# Nanobody design against a Terrabacteria carbohydrate-binding protein

The target is a carbohydrate-binding protein from the Terrabacteria group, possibly a single domain of it.

Target sequence: MVPTTYEAELGTVNRAIIYKSGKASNGAYVGGIDYSDSYVDFYVDAPAAGTYTMTIRYANGTGENSTHLLGYNGGPWQTVTYPPTEGWGKFATITVPGINLNAGQNIIRLNKGSTGYAELDCISFDF

Starting nanobody, numbered sequentially: QVQLQESGGGLVQPGGSLRLSCAASGTTSPLYHLGWYRQAPGKERELVASITLDGDTYYAESVEGRFTISRDNVKNTLYLQMNSLKPEDTAMYYCRDRDSGSWGQGTQVTVSS

The two are predicted to dock like this:
Amino acid sequence: MVPTTYEAELGTVNRAIIYKSGKASNGAYVGGIDYSDSYVDFYVDAPAAGTYTMTIRYANGTGENSTHLLGYNGGPWQTVTYPPTEGWGKFATITVPGINLNAGQNIIRLNKGSTGYAELDCISFDF
Amino acid sequence: QVQLQESGGGLVQPGGSLRLSCAASGTTSPLYHLGWYRQAPGKERELVASITLDGDTYYAESVEGRFTISRDNVKNTLYLQMNSLKPEDTAMYYCRDRDSGSWGQGTQVTVSS
């Protein structure tokens, strides 16, 4: 089973930067999520309503934990924490369990968090 | 403290070229996320191009194919080669280090006949 991948640069990117890179999935990633209104919206089509685990591929070269705010389906904002990676340009993954999706389209937002900053390559789900 | 100084602006005719430079000081390490922004009269400051230490780039649609961002990591200097300049490119151009949030003072580019 191959995970379904949603590239950050193919979503809606607001007040952020799409970098072209040979190290990123699909040749690009999103950085510059630096302002309170900076975000990426992912348009995720779930085959059925259910609870899923989201995988995020990211880079964090700050040397400290960074955060984003995760929001979807009218629920509360939740904090996603990104441990340091080996540096900028060095991607790793984290998982966020308990993502309750509707059948069909869902809009999943990763927004500037309260601590640090991180760069987004893609998200994926095992549908 | 990261300090940034732009140079290379000026008055040029449409279709002409300019090369902007931004010298960085106040750090012993290369800066990772560097970029050029511009602000035209009456408009908000906008990102024109950005480059990382690894050479990953971004260009605004309005300048892609005409402008080239580059950097010399030994000199800690950022460049913007601007070709095929148009009157719409007239603006104050600023260098920024995203990680520190520092801005330069700006250099004026005016494209006029």
């Amino acid at each position: 089973m191959v995970p379904t991948t949603y590239e950050a640069e193919l979503g809606t990117v607001n007040r952020a930067i799409i970098y072209k890179s040979g190290k990123a999935s699909n040749g690009a990633y999103v950085g510059g999520i630096d302002y309170s209104d900076s975000y990426v919206d992912f348009y995720v089509d779930a085959p059925a309503a259910g609870t899923y685990t989201m995988t995020i591929r990211y880079a964090n070269g700050t040397g400290e934990n960074s955060t984003h705010l995760l929001g979807y389906n009218g629920g509360p904002w939740q904090t996603v924490t990104y441990p340091p990676t080996e540096g900028w340009g060095k991607f790793a993954t984290i998982t966020v369990p308990g993502i309750n999706l509707n059948a069909g389209q869902n809009i999943i937002r990763l927004n500037k968090g309260s601590t640090g900053y991180a760069e987004l390559d893609c998200i994926s789900f095992d549908f | 403290q990261v300090q940034l100084q732009e140079s290379g602006g000026g008055l040029v005719q449409p279709g002409g070229s300019l090369r902007l430079s931004c010298a960085a000081s106040g750090t012993t390490s290369p800066l990772y996320h560097l970029g050029w922004y511009r602000q035209a009269p009456g408009k908000e400051r906008e990102l024109v191009a950005s480059i990382t230490l690894d050479g990953d780039t971004y260009y605004a649609e309005s300048v892609e194919g005409r402008f080239t961002i580059s950097r010399d990591n030994v000199k800690n200097t950022l460049y913007l080669q601007m070709n095929s300049l148009k009157p719409e490119d007239t603006a104050m151009y600023y260098c920024r280090d995203r990680d520190s949030g520092s801005w330069g003072q700006g250099t004026q580019v005016t494209v006029s006949s």

All structures and binding effects here are computed estimates, and none has been tested experimentally.

## 1. D56W/Y58F

In the nanobody's CDR2, D56 rests against target Y19, S21 and Y29, hydrogen-bonding to the last two, while Y58 contacts target I17. The design underperforms badly in silico, so the starting sequence remains the parent.

The nanobody moves to another surface, with W56 against target Y72, G74, W77, I107 and R109, and F58 against G75 and P76. Tryptophan probably fits poorly in the aspartate's small polar niche, though either change could contribute.

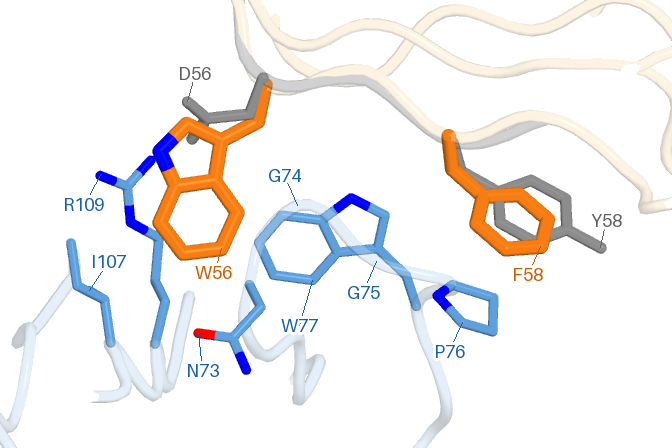
D56W/Y58F near target G75, P76, W77 and R109, with the parent overlaid, old side chains in gray, new ones in orange and target residues in blue. Only one of the repeated predictions is pictured each time, with dashes for its possible hydrogen bonds; a bond that most other predictions lack is treated as absent in the text.

## 2. D99F

D99, in CDR3, hydrogen-bonds to target Y117. Predicted affinity falls sharply with this change, and no reliable binding mode emerges. Phenylalanine cannot accept that bond, and its bulk may be hard to accommodate.

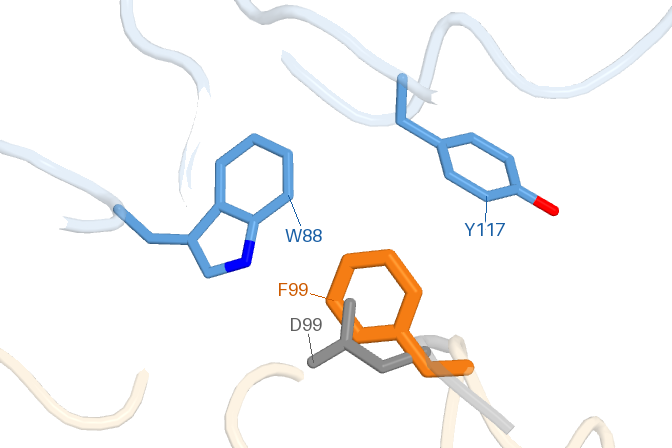
D99F with target W88 and Y117.

## 3. P30I/D56G

P30, in CDR1, has no consistent target contact, whereas D56 bonds to target S21 and Y29. The pair underperforms the parent by a wide margin in silico, and its placement is uncertain. Glycine removes the side chain that makes those bonds, while losing proline may loosen CDR1.

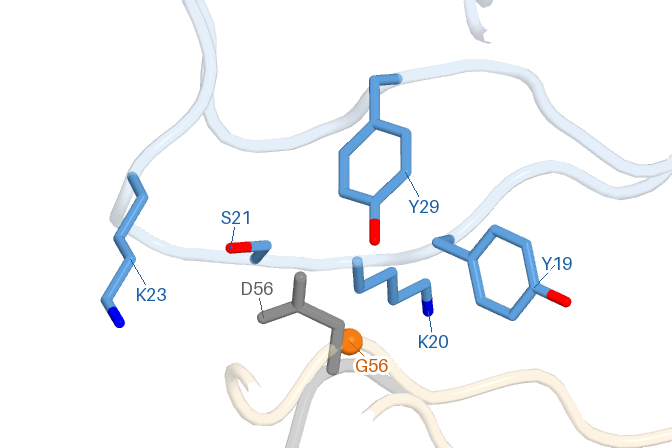
D56G with target Y19, S21 and Y29.

## 4. T52L/R98S

T52, in CDR2, lies against target Y19. R98, in CDR3, hydrogen-bonds to that tyrosine and forms salt bridges with target D34 and E119. Predicted affinity drops steeply, and the model finds no convincing complex. Serine is too short and lacks the charge to bridge the two acids, a plausible cause, although the leucine's effect cannot be separated.

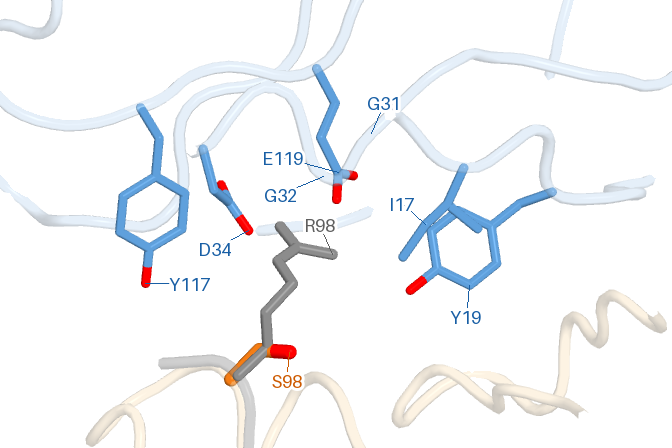
R98S overlaid on the parent's pose, with target Y19, D34 and E119.

## 5. S29F

S29 sits in CDR1 without any lasting target contact. In silico, the phenylalanine version underperforms heavily. F29 makes no lasting contact either, and the bond from binder D99 to target Y117 disappears. An indirect effect on loop shape is possible, but the contacts do not explain so large a loss.

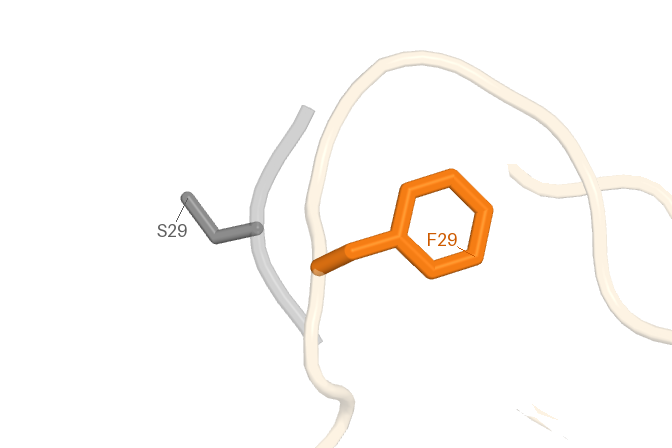
S29F, with no target residue close enough to draw.

## 6. I51V/R96I

I51, in CDR2, makes no regular target contact, and R96, in CDR3, only grazes target Y35. Predicted affinity falls. Neither new residue engages the target, and binder D99 again loses its bond to target Y117. R96 may help position CDR3, but this pair cannot establish that.

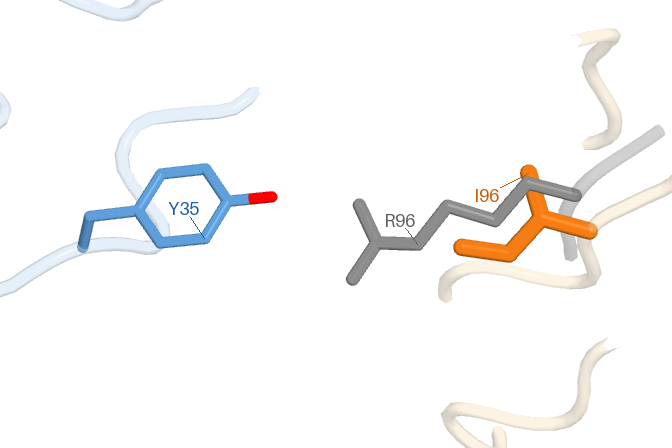
R96I with target Y35.

## 7. Y32R

Y32, in CDR1, lies against W88 in a target loop. Arginine here greatly underperforms in silico, leaving no dependable pose. Although arginine can stack on tryptophan, a flexible, charged chain seems a poor substitute for this rigid ring.

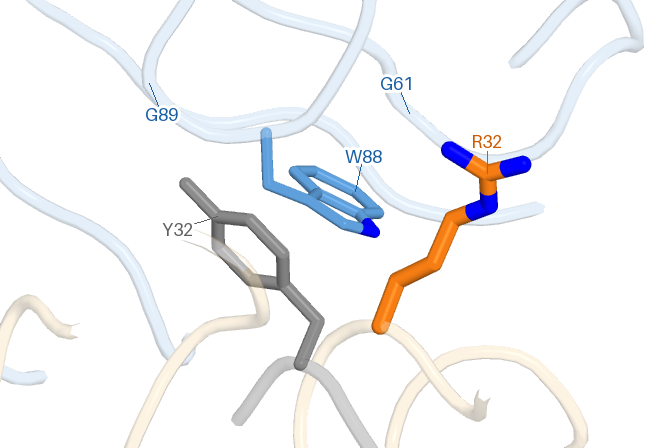
Y32R with target W88 and G89.

## 8. D56Q/Y58G

Binder D56 bonds to target S21 and Y29, and Y58 covers target I17. The result is a large fall in predicted affinity, with no well-defined complex. Glutamine is longer than aspartate and uncharged, and glycine leaves nothing to cover I17, so both contacts may suffer.

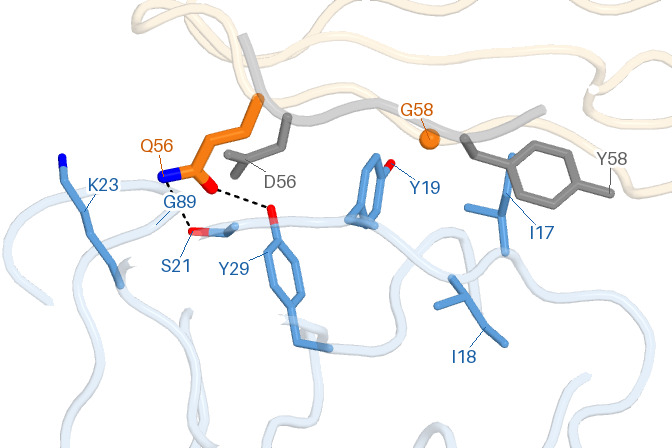
D56Q/Y58G with target I17, Y19, S21 and Y29.

## 9. D56G/T57P

Next to D56 and its bonds to target S21 and Y29, binder T57 makes a backbone-to-backbone hydrogen bond with target K20. This design underperforms severely in silico.

Both new residues merely brush K20. Binder S50 and R98 lose their hydrogen bonds to target Y19, and framework E64 loses its salt bridge to K20. R98 gains contact with target Y117, but that apparently cannot offset the loosening of CDR2.

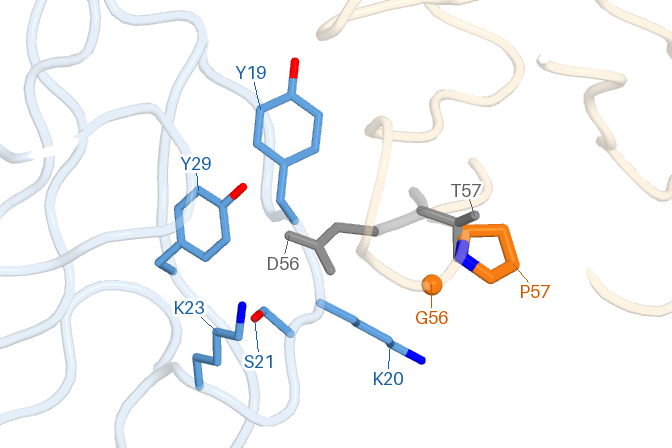
D56G/T57P with target K20, S21 and Y29.

## 10. D54F/D56Y

These two CDR2 aspartates face a polar patch, with D54 salt-bridged to target K23 and D56 bonded to target S21 and Y29. Predicted affinity plunges, and the nanobody cannot be placed with confidence. Two large rings probably crowd the patch while removing the charge that complements K23.

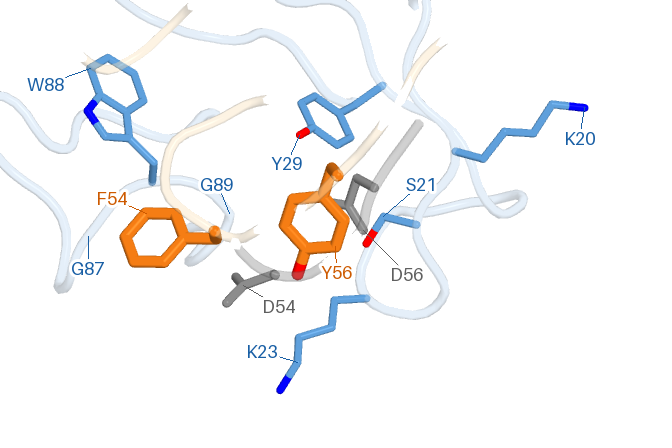
D54F/D56Y with target S21, K23 and Y29.

## 11. I51V/Y58F

Binder I51 has no persistent target contact, while Y58 rests on target I17. The pair outperforms the starting design in silico and becomes the new parent.

V51 stays out of the interface, and F58 keeps the I17 contact. A ring without a hydroxyl may suit that nonpolar side chain better, or valine may subtly adjust CDR2. The unchanged contacts do not say which. Y58F's presence here does make D56W the likelier problem in design 1.

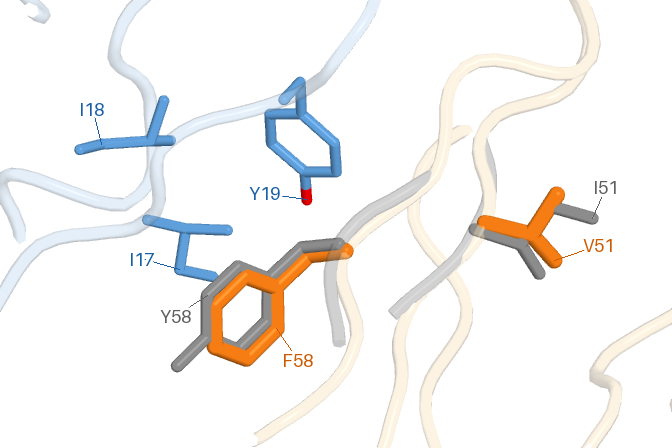
I51V/Y58F with target I17, I18 and Y19.

## 12. Y32F

Binder Y32 contacts target W88, and this change removes only its hydroxyl. Predicted affinity falls, so the parent keeps tyrosine. F32 still meets W88, leaving the loss unexplained by contacts. With design 7, this suggests that both the ring and its hydroxyl matter.

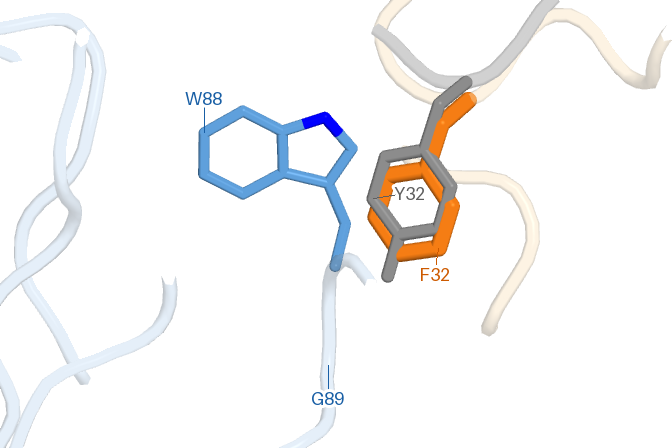
Y32F with target W88 and G89.

## 13. T57P/F58Y

Binder T57 pairs with the backbone of target K20, and F58 covers target I17. The design falls far short of the parent in silico.

P57 keeps the backbone bond and leans against K20, and Y58 touches target I17, I18 and Y19, but binder D99 loses its bond to target Y117. More local contact is no guarantee of improvement. Proline may constrain CDR2 unfavorably, and restoring tyrosine may undo the earlier gain.

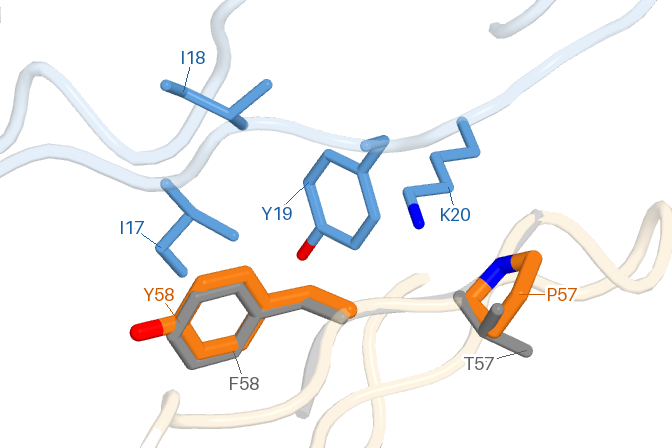
T57P/F58Y with target I17, I18, Y19 and K20.

## 14. T57Y

Binder T57 engages target K20 through its backbone alone. With tyrosine, predicted affinity rises, and this design becomes the parent, carrying I51V/T57Y/Y58F.

Y57 preserves the backbone bond and adds packing against K20, although binder E64 loses its salt bridge to that lysine. The ring probably covers the lysine's hydrocarbon stem without proline's backbone constraints, which seems worth more than the salt bridge.

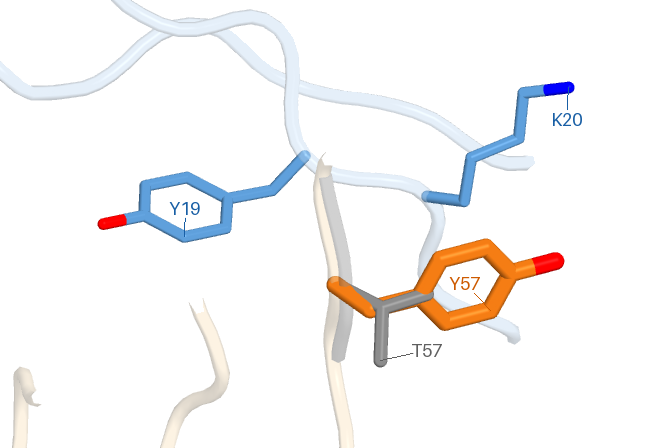
T57Y with target Y19 and K20.

## 15. D56N/Y57T

Binder D56 bonds to target S21 and Y29, and Y57 lies along target K20. In silico the pair underperforms dramatically, with no trustworthy pose.

This sequence differs from design 11 only by D56N, so reverting to threonine cannot explain the lost pose. Even a similarly sized amide appears inadequate, suggesting that the site needs aspartate's charge or its two acceptor oxygens.

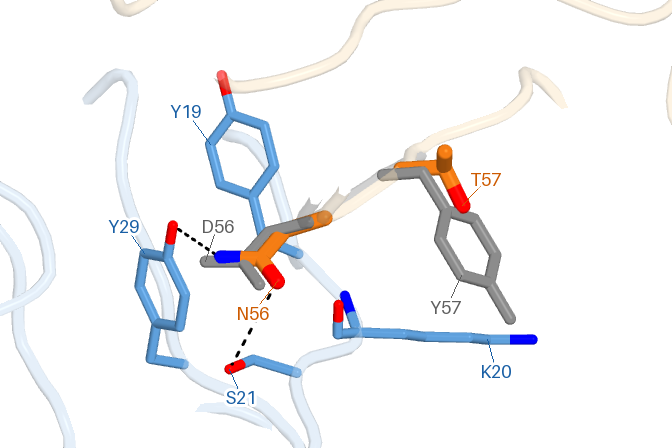
D56N/Y57T with target K20, S21 and Y29.

## 16. S50P/F58Q

Binder S50, in CDR2, hydrogen-bonds to target Y19, and F58 contacts target I17. Predicted affinity is far lower, and the binding mode is unresolved. Proline removes the hydroxyl, while glutamine puts a polar group beside isoleucine. Either could be responsible.

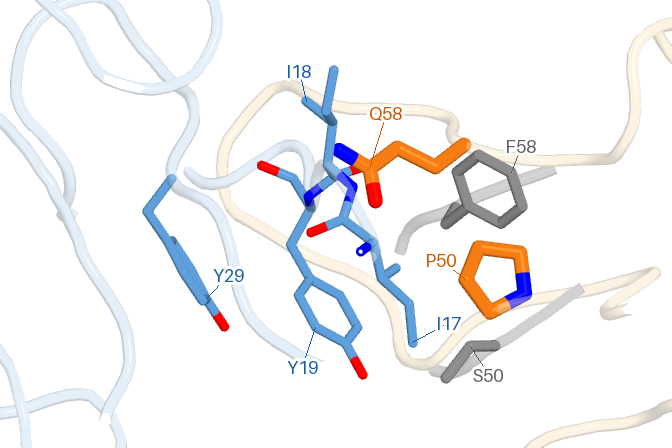
S50P/F58Q overlaid on the parent's pose, with target I17 and Y19.

## 17. R98L

In the parent, R98 bridges target D34 and E119, bonds to Y19 and touches G32. Leucine underperforms in silico.

L98 only skims target I17 and Y19. Binder S50 gains packing on Y19, while D99 loses its bond to target Y117. Like serine, leucine cannot pair with the two acids, which likely explains the decline.

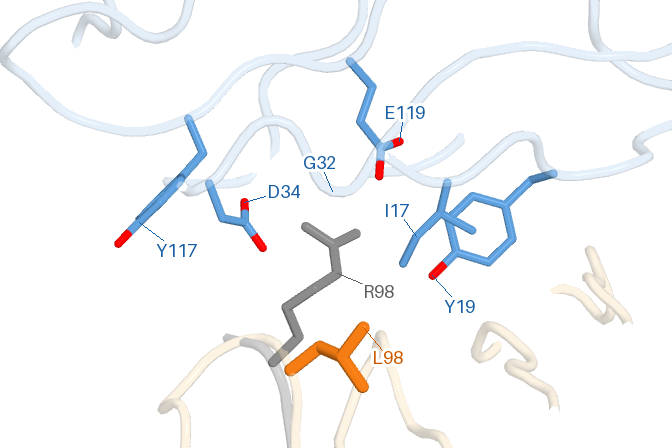
R98L with target Y19, D34 and E119.

## 18. S50P

Binder S50, which hydrogen-bonds to target Y19, now changes alone. Predicted affinity falls steeply, and no credible pose remains. Proline is therefore enough to produce a loss like that in design 16, probably by removing the bond and distorting the backbone leading into CDR2.

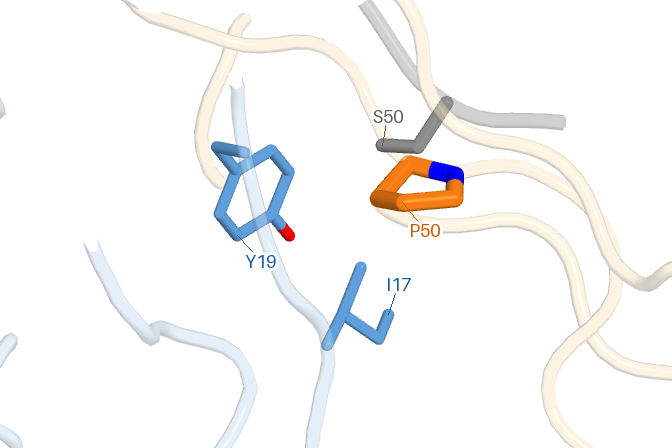
S50P with target I17 and Y19.

## What the predictions favor

The best overall is design 14, carrying I51V/T57Y/Y58F. It far outperforms the starting nanobody in silico and has a confidently modeled interface.

Final sequence: QVQLQESGGGLVQPGGSLRLSCAASGTTSPLYHLGWYRQAPGKERELVASVTLDGDYFYAESVEGRFTISRDNVKNTLYLQMNSLKPEDTAMYYCRDRDSGSWGQGTQVTVSS

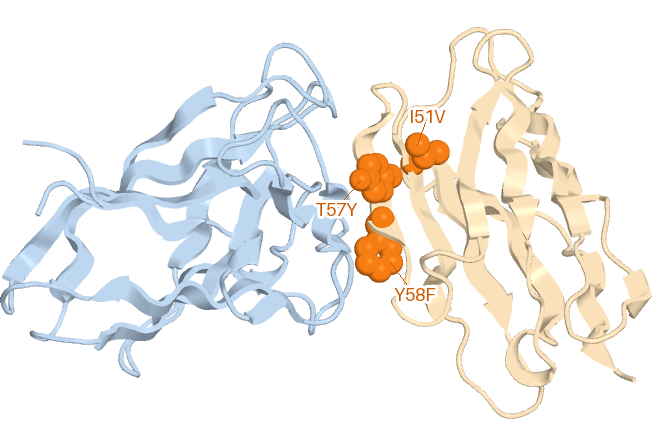
The final complex, with the target in pale blue, the nanobody in pale orange and side chains that differ from the start as orange spheres.

Along the target's I17 to K20 strand, the predictions favor aromatic cover: binder F58 on I17, and Y57 on K20 with its backbone bond intact. Framework L47 also contacts I17. Target Y19 is a hub, met by binder S50, T52, D56 and R98.

The polar contacts look more exacting. Binder position 56 favors aspartate for target S21 and Y29, position 98 arginine for D34 and E119, and position 99 a small acceptor such as aspartate for Y117. At target W88, tyrosine is preferred in binder position 32. Binder D54 pairs with target K23, and H33 meets W88 and E119, though neither is tested alone.

The models argue against replacing D56, even with asparagine, removing the charge at 98, or placing phenylalanine at 29 or 99. Proline is disfavored at 50 and suspect at 57. They favor adding packing beside the existing hydrogen bonds while leaving those bonds in place.